# Antibody mutations against a YdhG-like protein

The target is a YdhG-like domain-containing protein from Alphaproteobacteria.

Target sequence: MDTNDIHDIDAAIKEIVDTLHPDARYLPKYGGEVIAPDPDSDKTFVGGIYAYDGYVSLELSKGATFDDPSARLEGKGKARRHLKFQSAQEVADKDAAFYLRQALADYL

Starting antibody Fv, with heavy (HC) and light (LC) chains each numbered sequentially: VH: QVQLVQSGAEVKKPGSSVKVSCKASGGTYGTNVVHWVRQAPGQGLEWIGRINLSRGTTNYNQKFKGRATITADKSTSTAYMELSSLRSEDTAVYYCARLFHSKYEDTYYWGQGTLVTVSS VL: QIQLTQSPSSLSASVGDRVTITCSASSSVFFLYWYQQKPGKAPKAWIYYTSSLQSGVPSRFSGSGSGTDYTLTISSLQPEDFATYYCQQSPEYSWTFGGGTKVEIK

The predicted pose of the binder on its target:
Amino acid sequence: MDTNDIHDIDAAIKEIVDTLHPDARYLPKYGGEVIAPDPDSDKTFVGGIYAYDGYVSLELSKGATFDDPSARLEGKGKARRHLKFQSAQEVADKDAAFYLRQALADYL
Amino acid sequence: QVQLVQSGAEVKKPGSSVKVSCKASGGTYGTNVVHWVRQAPGQGLEWIGRINLSRGTTNYNQKFKGRATITADKSTSTAYMELSSLRSEDTAVYYCARLFHSKYEDTYYWGQGTLVTVSS
Amino acid sequence: QIQLTQSPSSLSASVGDRVTITCSASSSVFFLYWYQQKPGKAPKAWIYYTSSLQSGVPSRFSGSGSGTDYTLTISSLQPEDFATYYCQQSPEYSWTFGGGTKVEIK
């Protein structure tokens, strides 16, 4: 996956987050960026954006609790789920906004 | 449900100013951002600018920078758009729009529109 | 500044027809939004994030596209679909609209 694909996926995810919650911040952590919804806290995160070989992962810290009627969430953890994207178009196709909205619900 | 209620129609002379208000009522989940859009008779939609109600920060379409002033009163959930140095081509319906959240969907609600007529 | 060019600017079609409206961006965008507007009324949000239908939008509507080329399709036109449709994109706190496509029923 080239740098332009990673940038486009990152920007597409951030366009959704910035639309839903304009005060959200992105903080470098864990080899990517965490999504910090509280403008007054560097310790509260709802997920993160991580680039890997072949895809970008949108991690959702409480994804196991989300409604997932189309079974799009991946992951086996107790609480965390994720969506994988190979293109910015997949951010729309996999309905990332539906899940990001649930991730941000307590801050909306 | 959520409603955006705008101030009434106005008739203005060239060179004057107009201030249109937009007040939200109903739902509690609206974002702090209000957009302003106008539509001249028989024409398309034209974005004027936006304001973040809580931060007071604004962004403007460059076409209107220097003439448009967007302000807000967060205590009343009201946004204002003032356009100065009016000309006949500023005759339009002026709309506000604000994003509101539900559990599974975000949607922009639009005010009913305010007709501003600029004529001698 | 990204320019959005809608095509056609107007069309006439019969009830039951498949209607396709296009929106071309001057450079690549991530998402495209569609609004429906009826005469004398404010626009209504119709399609968001390229392909997601707003609540209450009939399933005969669909949105698709990527990069610079986007479409709104009505699979079987109904009399209530008589309106003007606008595409829109929203880079970082600003909005740009296409010129609109007026759909008239024959």
């Amino acid at each position: 996956m080239d740098t332009n694909d990673i940038h486009d996926i990152d920007a597409a995810i951030k366009e959704i987050v910035d639309t839903l919650h304009p005060d959200a911040r992105y903080l470098p952590k864990y080899g990517g960026e965490v999504i910090a919804p509280d403008p007054d806290s560097d310790k509260t995160f709802v997920g993160g954006i991580y680039a890997y070989d072949g895809y970008v992962s949108l991690e959702l810290s409480k994804g196991a609790t989300f409604d997932d009627p189309s079974a799009r969430l991946e992951g086996k953890g107790k609480a965390r789920r994720h969506l994988k994207f190979q293109s910015a178009q997949e951010v729309a196709d996999k309905d990332a906004a539906f899940y990001l909205r649930q991730a941000l619900a307590d801050y909306l | 449900q959520v409603q955006l209620v705008q101030s009434g129609a106005e008739v203005k002379k060239p060179g004057s100013s107009v201030k249109v208000s937009c007040k939200a009522s109903g739902g509690t989940y609206g974002t702090n951002v209000v957009h302003w859009v106008r539509q001249a008779p028989g024409q398309g939609l034209e974005w004027i600018g936006r304001i973040n109600l809580s931060r007071g920060t604004t962004n403007y379409n460059q076409k209107f920078k220097g003439r448009a002033t967007i302000t807000a009163d967060k205590s009343t959930s009201t946004a204002y758009m003032e356009l100065s140095s009016l000309r006949s081509e500023d005759t339009a319906v002026y709309y506000c729009a604000r994003l509101f959240h539900s559990k599974y969907e975000d949607t922009y609600y639009w005010g009913q529109g305010t007709l501003v007529t600029v004529s001698s | 500044q990204i320019q959005l060019t809608q095509s056609p600017s107007s069309l006439s079609a019969s009830v039951g027809d498949r209607v396709t409206i296009t929106c071309s961006a001057s450079s690549s965008v991530f998402f495209l939004y569609w609004y429906q507007q009826k005469p004398g009324k404010a626009p209504k949000a119709w399609i968001y994030y390229t392909s997601s239908l707003q609540s209450g939008v009939p399933s005969r509507f669909s949105g698709s596209g990527s990069g610079t080329d986007y479409t709104l399709t009505i699979s079987s036109l109904q009399p209530e679909d008589f309106a003007t449709y606008y595409c829109q994109q929203s880079p970082e706190y600003s909005w740009t609209f296409g010129g609109g496509t007026k759909v008239e029923i024959k």

All structures and binding outcomes here are computational predictions, and none comes from an assay.

## The target loop around Pro22 and Asp23

Problem 1: Should I prioritize HC p.Arg55Tyr with LC p.Tyr93Lys when choosing which binders to make?

Solution: Yes; predicted binding rises. HC Tyr55 gives up arginine's salt bridge to target Asp23 but still rests against that residue and reaches Pro39. Where tyrosine only grazed target Asp18 and Pro22, the flexible LC Lys93 lies against both and hydrogen-bonds to the Pro22 backbone. Either mutation could be responsible. Both enter the template, the best design so far and the basis for the next trial.

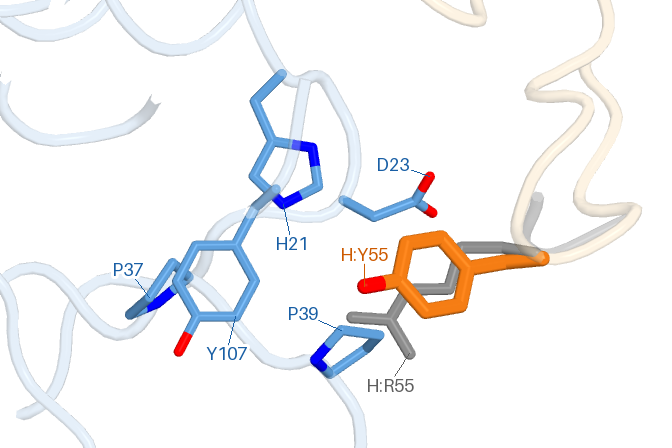
HC p.Arg55Tyr near target Asp23 and Pro39, with the old binder overlaid on the new pose, the old side chain gray, the new orange and target residues blue. Only one of the repeated predictions is pictured each time, with dashes for its possible hydrogen bonds; the text goes by what most predictions agree on, which may be fewer bonds.

Problem 2: Is the variant with LC p.Leu32Pro and LC p.Lys93Arg worse at binding than the template?

Solution: Yes, it is predicted to be worse, and the template stands. LC Arg93 keeps lysine's contacts, adding a salt bridge to target Asp18 and a hydrogen bond to the Ala24 backbone. However, HC Lys103 loses its salt bridge to target Asp67. LC position 32 has no stable target contact either way, but proline may distort its loop.

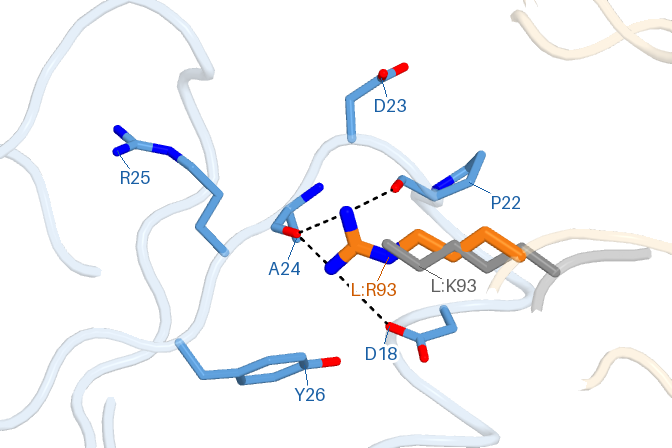
LC p.Lys93Arg beside target Asp18, Pro22 and Ala24.

## The heavy-chain loops

Problem 3: Does HC p.His101Val retain, exceed or fall short of the template's binding?

Solution: It far exceeds it in the prediction and joins the template. Histidine touches target Arg101 and Leu108; valine keeps both and adds Leu20, which HC Asp106 now meets too. This trial isolates one mutation, and suggests that a compact, branched, nonpolar side chain fits between the target's leucines better than a polar ring.

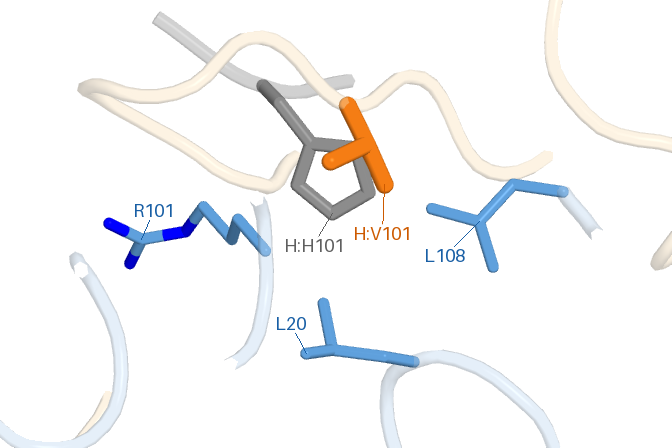
HC p.His101Val among target Leu20, Arg101 and Leu108.

Problem 4: Should I prioritize HC p.Thr31Tyr with HC p.Tyr55Leu?

Solution: No; computed binding falls, so neither is kept. HC Tyr31 contacts target Leu108 as threonine did, and HC Leu55 keeps target Pro39 while adding Asp23. These local contacts do not explain the decline, although HC Val101 parting from target Leu20 may contribute.

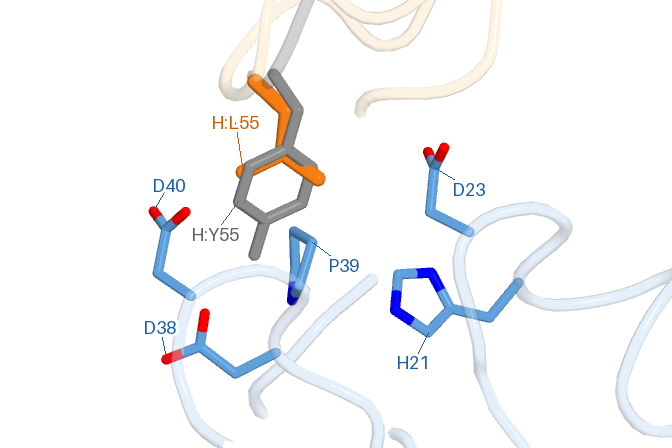
HC p.Tyr55Leu near target Asp23 and Pro39.

Problem 5: Does pairing HC p.Tyr55Val with HC p.Tyr104Ile make a worse binder than the template?

Solution: Yes, a far worse one by prediction, and both are dropped. HC Val55 loses target Pro39 and only brushes Asp23. HC Ile104 loses tyrosine's contact with target Phe98, as does its neighbor HC Lys103. The shorter side chains probably cannot span the gaps the rings filled, though their separate costs are unknown.

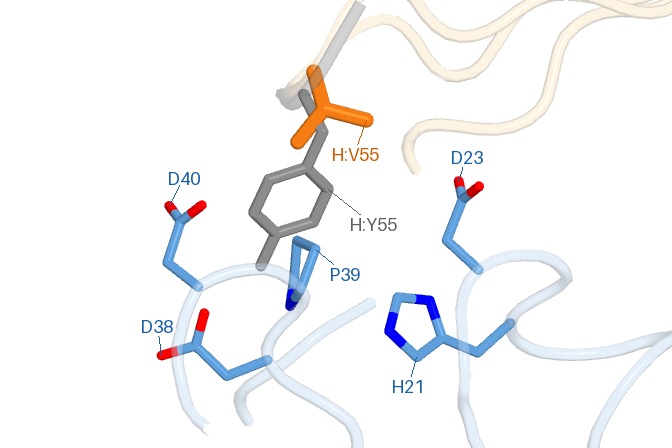
HC p.Tyr55Val with target Asp23 and Pro39.

## The target helix from Asp8 to Leu20 and its surroundings

Problem 6: Does HC p.Leu99Val with LC p.Phe31Tyr retain, exceed or fall short of the template's binding?

Solution: It is predicted to fall far short and is set aside. HC Val99, a carbon shorter than leucine, no longer reaches target Leu20. LC Tyr31 stays against target Glu15 and Ile16, and its backbone hydrogen-bonds to Glu15, but it loses Ala12. Lost nonpolar packing at either site may outweigh the polar gains.

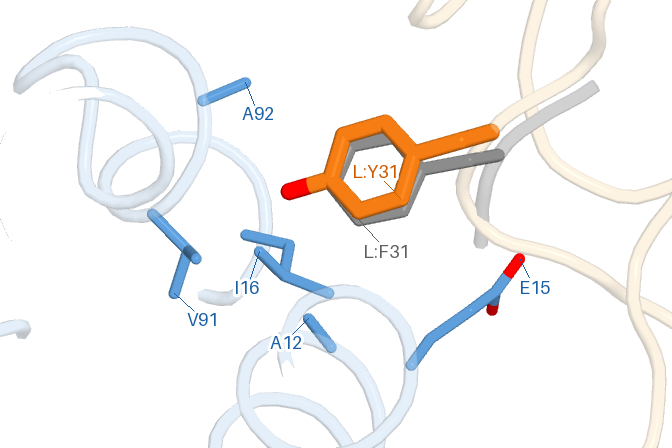
LC p.Phe31Tyr beside target Ala12, Glu15 and Ile16.

Problem 7: Does HC p.Val101Leu with LC p.Phe30Arg deserve priority?

Solution: No; modelled binding drops sharply, and the template stays. HC Leu101 merely skims target Leu20, Arg101 and Leu108, where valine sat closely, suggesting that shape matters as well as hydrophobicity. LC Arg30 keeps target Ala11 but loses Asp8 and Ala12. Either mutation could account for the drop.

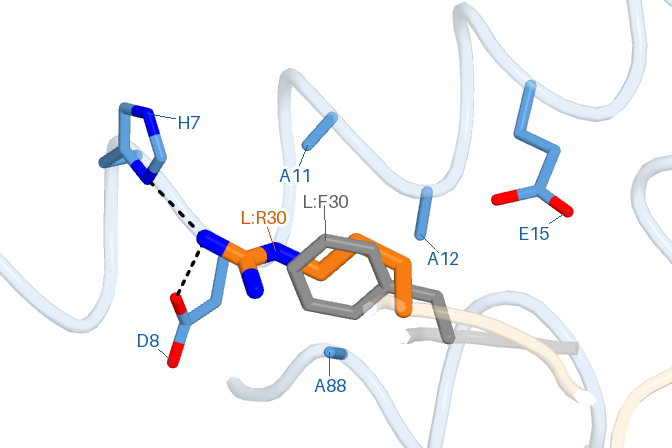
LC p.Phe30Arg near target Asp8, Ala11 and Ala12.

Problem 8: Is the variant with HC p.Tyr55Arg and LC p.Phe30Arg worse at binding than the template?

Solution: Yes, it is computed to be much worse and is not kept. HC Arg55 makes only glancing contact with target Asp23 and with Pro39, tyrosine's partner. LC Arg30 trades target Asp8 and Ala12 for a salt bridge to Glu15 and a hydrogen bond to the Ala11 backbone. The antibody shifts, and HC Arg50 and Asn52 lose their packing against target Pro22 and Asp23. A new salt bridge need not compensate for disruption elsewhere.

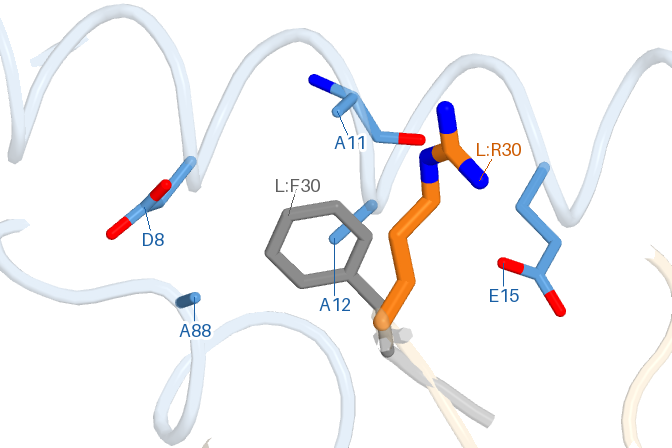
LC p.Phe30Arg with target Ala11, Ala12 and Glu15.

## The target's C-terminal helix and tail

Problem 9: Does HC p.Asp106Phe with LC p.Tyr49Trp match, exceed or fall short of the template's binding?

Solution: It falls short in the prediction, so neither carries forward. HC Phe106 touches target Ala97 but forfeits aspartate's salt bridge to Arg101 and contact with Leu20. LC Trp49 keeps target Ala97 and exchanges Ile16 for Ala92. The missing charge pair is a plausible cause, as is the bulkier ring's altered seating.

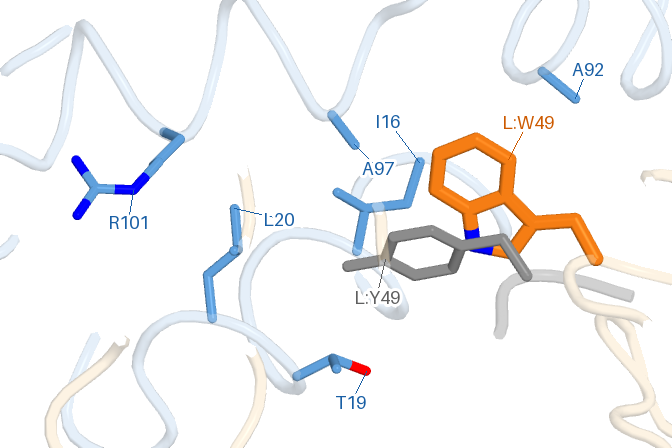
LC p.Tyr49Trp among target Ile16, Ala92 and Ala97.

Problem 10: Should I prioritize HC p.Asn32Arg with HC p.Tyr104Ala?

Solution: No; expected binding falls steeply, and the template holds. Asparagine hardly reached target Leu108, whereas HC Arg32 lies along the target's tail and hydrogen-bonds to the backbone of its Asp106, Tyr107 and Leu108. HC Ala104, however, loses target Phe98 and finds no other partner. Both trials that remove HC Tyr104 fare very poorly, which implicates the ring without isolating it.

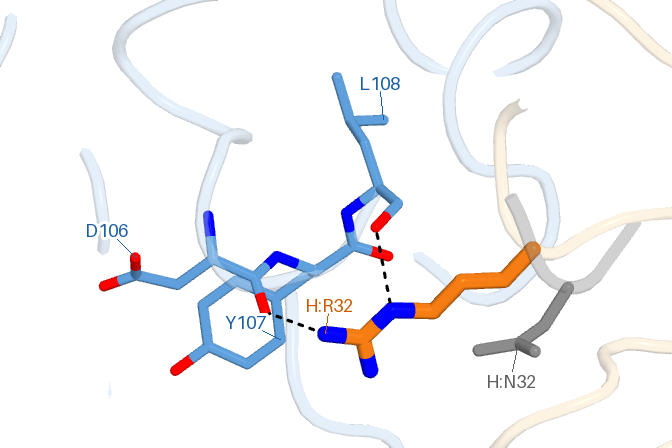
HC p.Asn32Arg beside target Asp106, Tyr107 and Leu108.

## Across the target's helical face

Problem 11: Is the variant with HC p.Asn32Val and HC p.Leu99Val a worse binder than the template?

Solution: Yes, it is predicted to be far worse and is discarded. HC position 32 remains at the fringe of target Leu108, while HC Val99 again loses target Leu20, as does HC Asp106. The same loss alongside two different partner mutations suggests that leucine's reach matters.

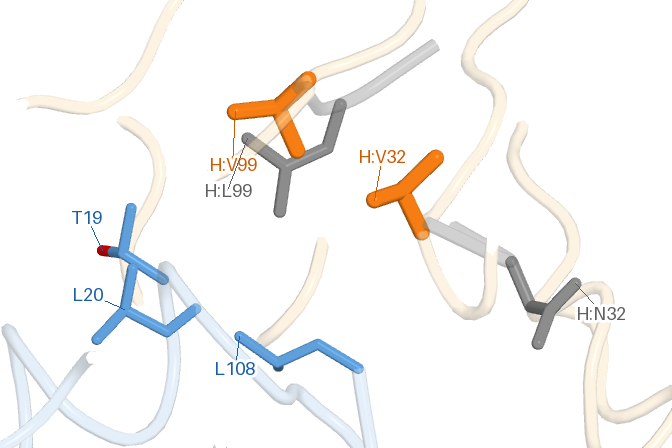
HC p.Leu99Val and HC p.Asn32Val with target Thr19, Leu20 and Leu108.

Problem 12: Does HC p.Tyr108Arg with LC p.Tyr33Leu retain, exceed or fall short of the template's binding?

Solution: Its modelled binding falls short, leaving the template unchanged. HC position 108 scarcely meets target Thr19 with either side chain. LC Leu33 lacks a hydroxyl and loses tyrosine's hydrogen bond to target Glu15, the likelier cause, although this trial cannot separate the mutations.

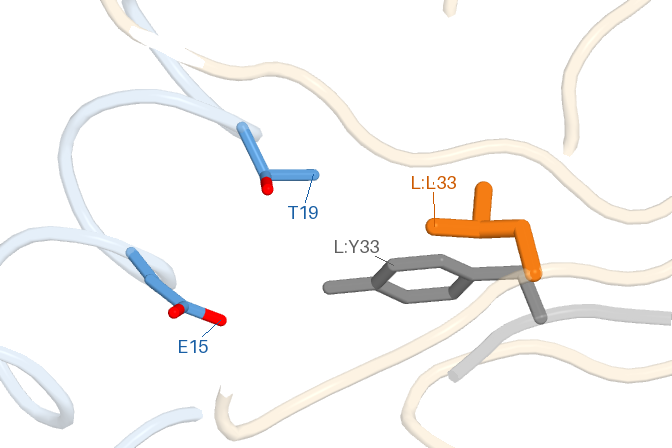
LC p.Tyr33Leu near target Glu15 and Thr19.

Problem 13: Should I give LC p.Phe30Leu priority?

Solution: There is no particular reason to; predicted binding is about the same, and the template keeps phenylalanine. Leucine covers target Asp8, Ala11 and Ala12 just as the ring does. This alanine-rich patch appears to need nonpolar bulk, aromatic or not, consistent with the poor showing of both LC Arg30 variants.

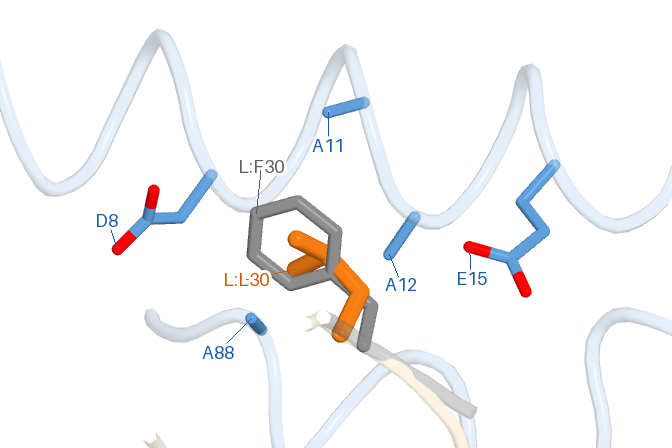
LC p.Phe30Leu beside target Asp8, Ala11 and Ala12.

Problem 14: Is the LC p.Tyr49Ile variant worse at binding than the template?

Solution: Yes, it is computed to be far worse, so tyrosine stays. The ring rests against target Ile16 and Ala97, whereas isoleucine loses Ile16 and only grazes Ala92 and Ala97. Tyrosine's length and flat shape probably let it bridge the two helices. The larger tryptophan also lost target Ile16, so size alone seems insufficient.

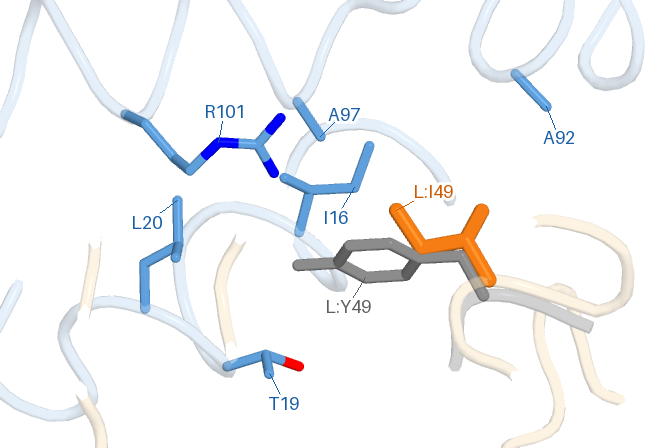
LC p.Tyr49Ile among target Ile16, Ala92 and Ala97.

Problem 15: Does HC p.Glu105Ser with LC p.Glu92Gly retain, exceed or fall short of the template's binding?

Solution: It is predicted to exceed it and becomes the template. Direct contacts explain little: HC Ser105 brushes target Arg101 as glutamate did, and LC position 92 goes from no stable contact to grazing target Asp18. Elsewhere, HC Arg50 gains a salt bridge to target Asp23, HC Lys103 meets target Gln102, and the HC Tyr104 backbone hydrogen-bonds to target Arg101, while some packing against target Asp18 and Asp23 is lost. Removing the glutamates may ease repulsion from an acidic target or let the loops settle; neither mutation can be credited alone.

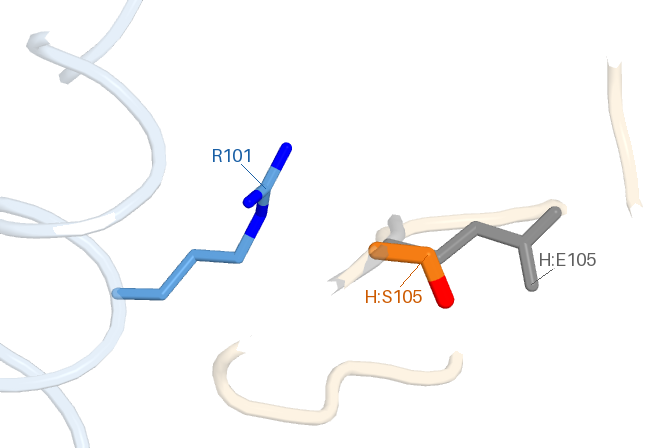
HC p.Glu105Ser beside target Arg101.

## The whole interface

The best design comes from trial 15 and carries HC p.Arg55Tyr, p.His101Val and p.Glu105Ser with LC p.Glu92Gly and p.Tyr93Lys. It is predicted to bind far better than the start, with a confidently modelled interface.

Final sequence: VH: QVQLVQSGAEVKKPGSSVKVSCKASGGTYGTNVVHWVRQAPGQGLEWIGRINLSYGTTNYNQKFKGRATITADKSTSTAYMELSSLRSEDTAVYYCARLFVSKYSDTYYWGQGTLVTVSS VL: QIQLTQSPSSLSASVGDRVTITCSASSSVFFLYWYQQKPGKAPKAWIYYTSSLQSGVPSRFSGSGSGTDYTLTISSLQPEDFATYYCQQSPGKSWTFGGGTKVEIK

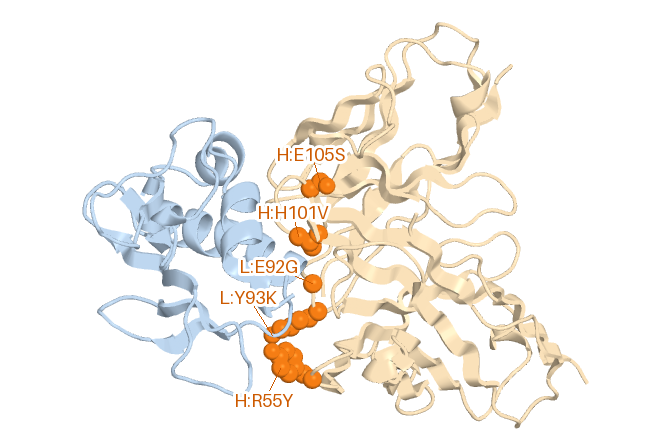
The final complex, with the target pale blue, the binder pale orange and side chains that differ from the start as orange spheres.

The predictions favor closely fitted nonpolar side chains on the target's helices. The clearest evidence, from single mutations, supports compact HC Val101 between target Leu20 and Leu108, LC Tyr49 across target Ile16 and Ala97, and either phenylalanine or leucine at LC position 30.

Paired mutations point more tentatively to HC Leu99 on target Leu20, HC Tyr104 on target Phe98, HC Tyr55 on target Pro39, LC Phe31 on target Ala12 and LC Lys93 on target Pro22. They also favor keeping LC Tyr33. Around this packing, the final model pairs HC Arg50, Lys103 and Asp106 with the opposite charges of target Asp23, Asp67 and Arg101, respectively.

The predictions argue against shortening HC Leu99, enlarging HC Val101, replacing the contacting tyrosines with aliphatic residues, or putting arginine at LC position 30. Where side chains hardly engage the target, at HC position 105 and LC position 92, they favor a small, neutral pair over two glutamates.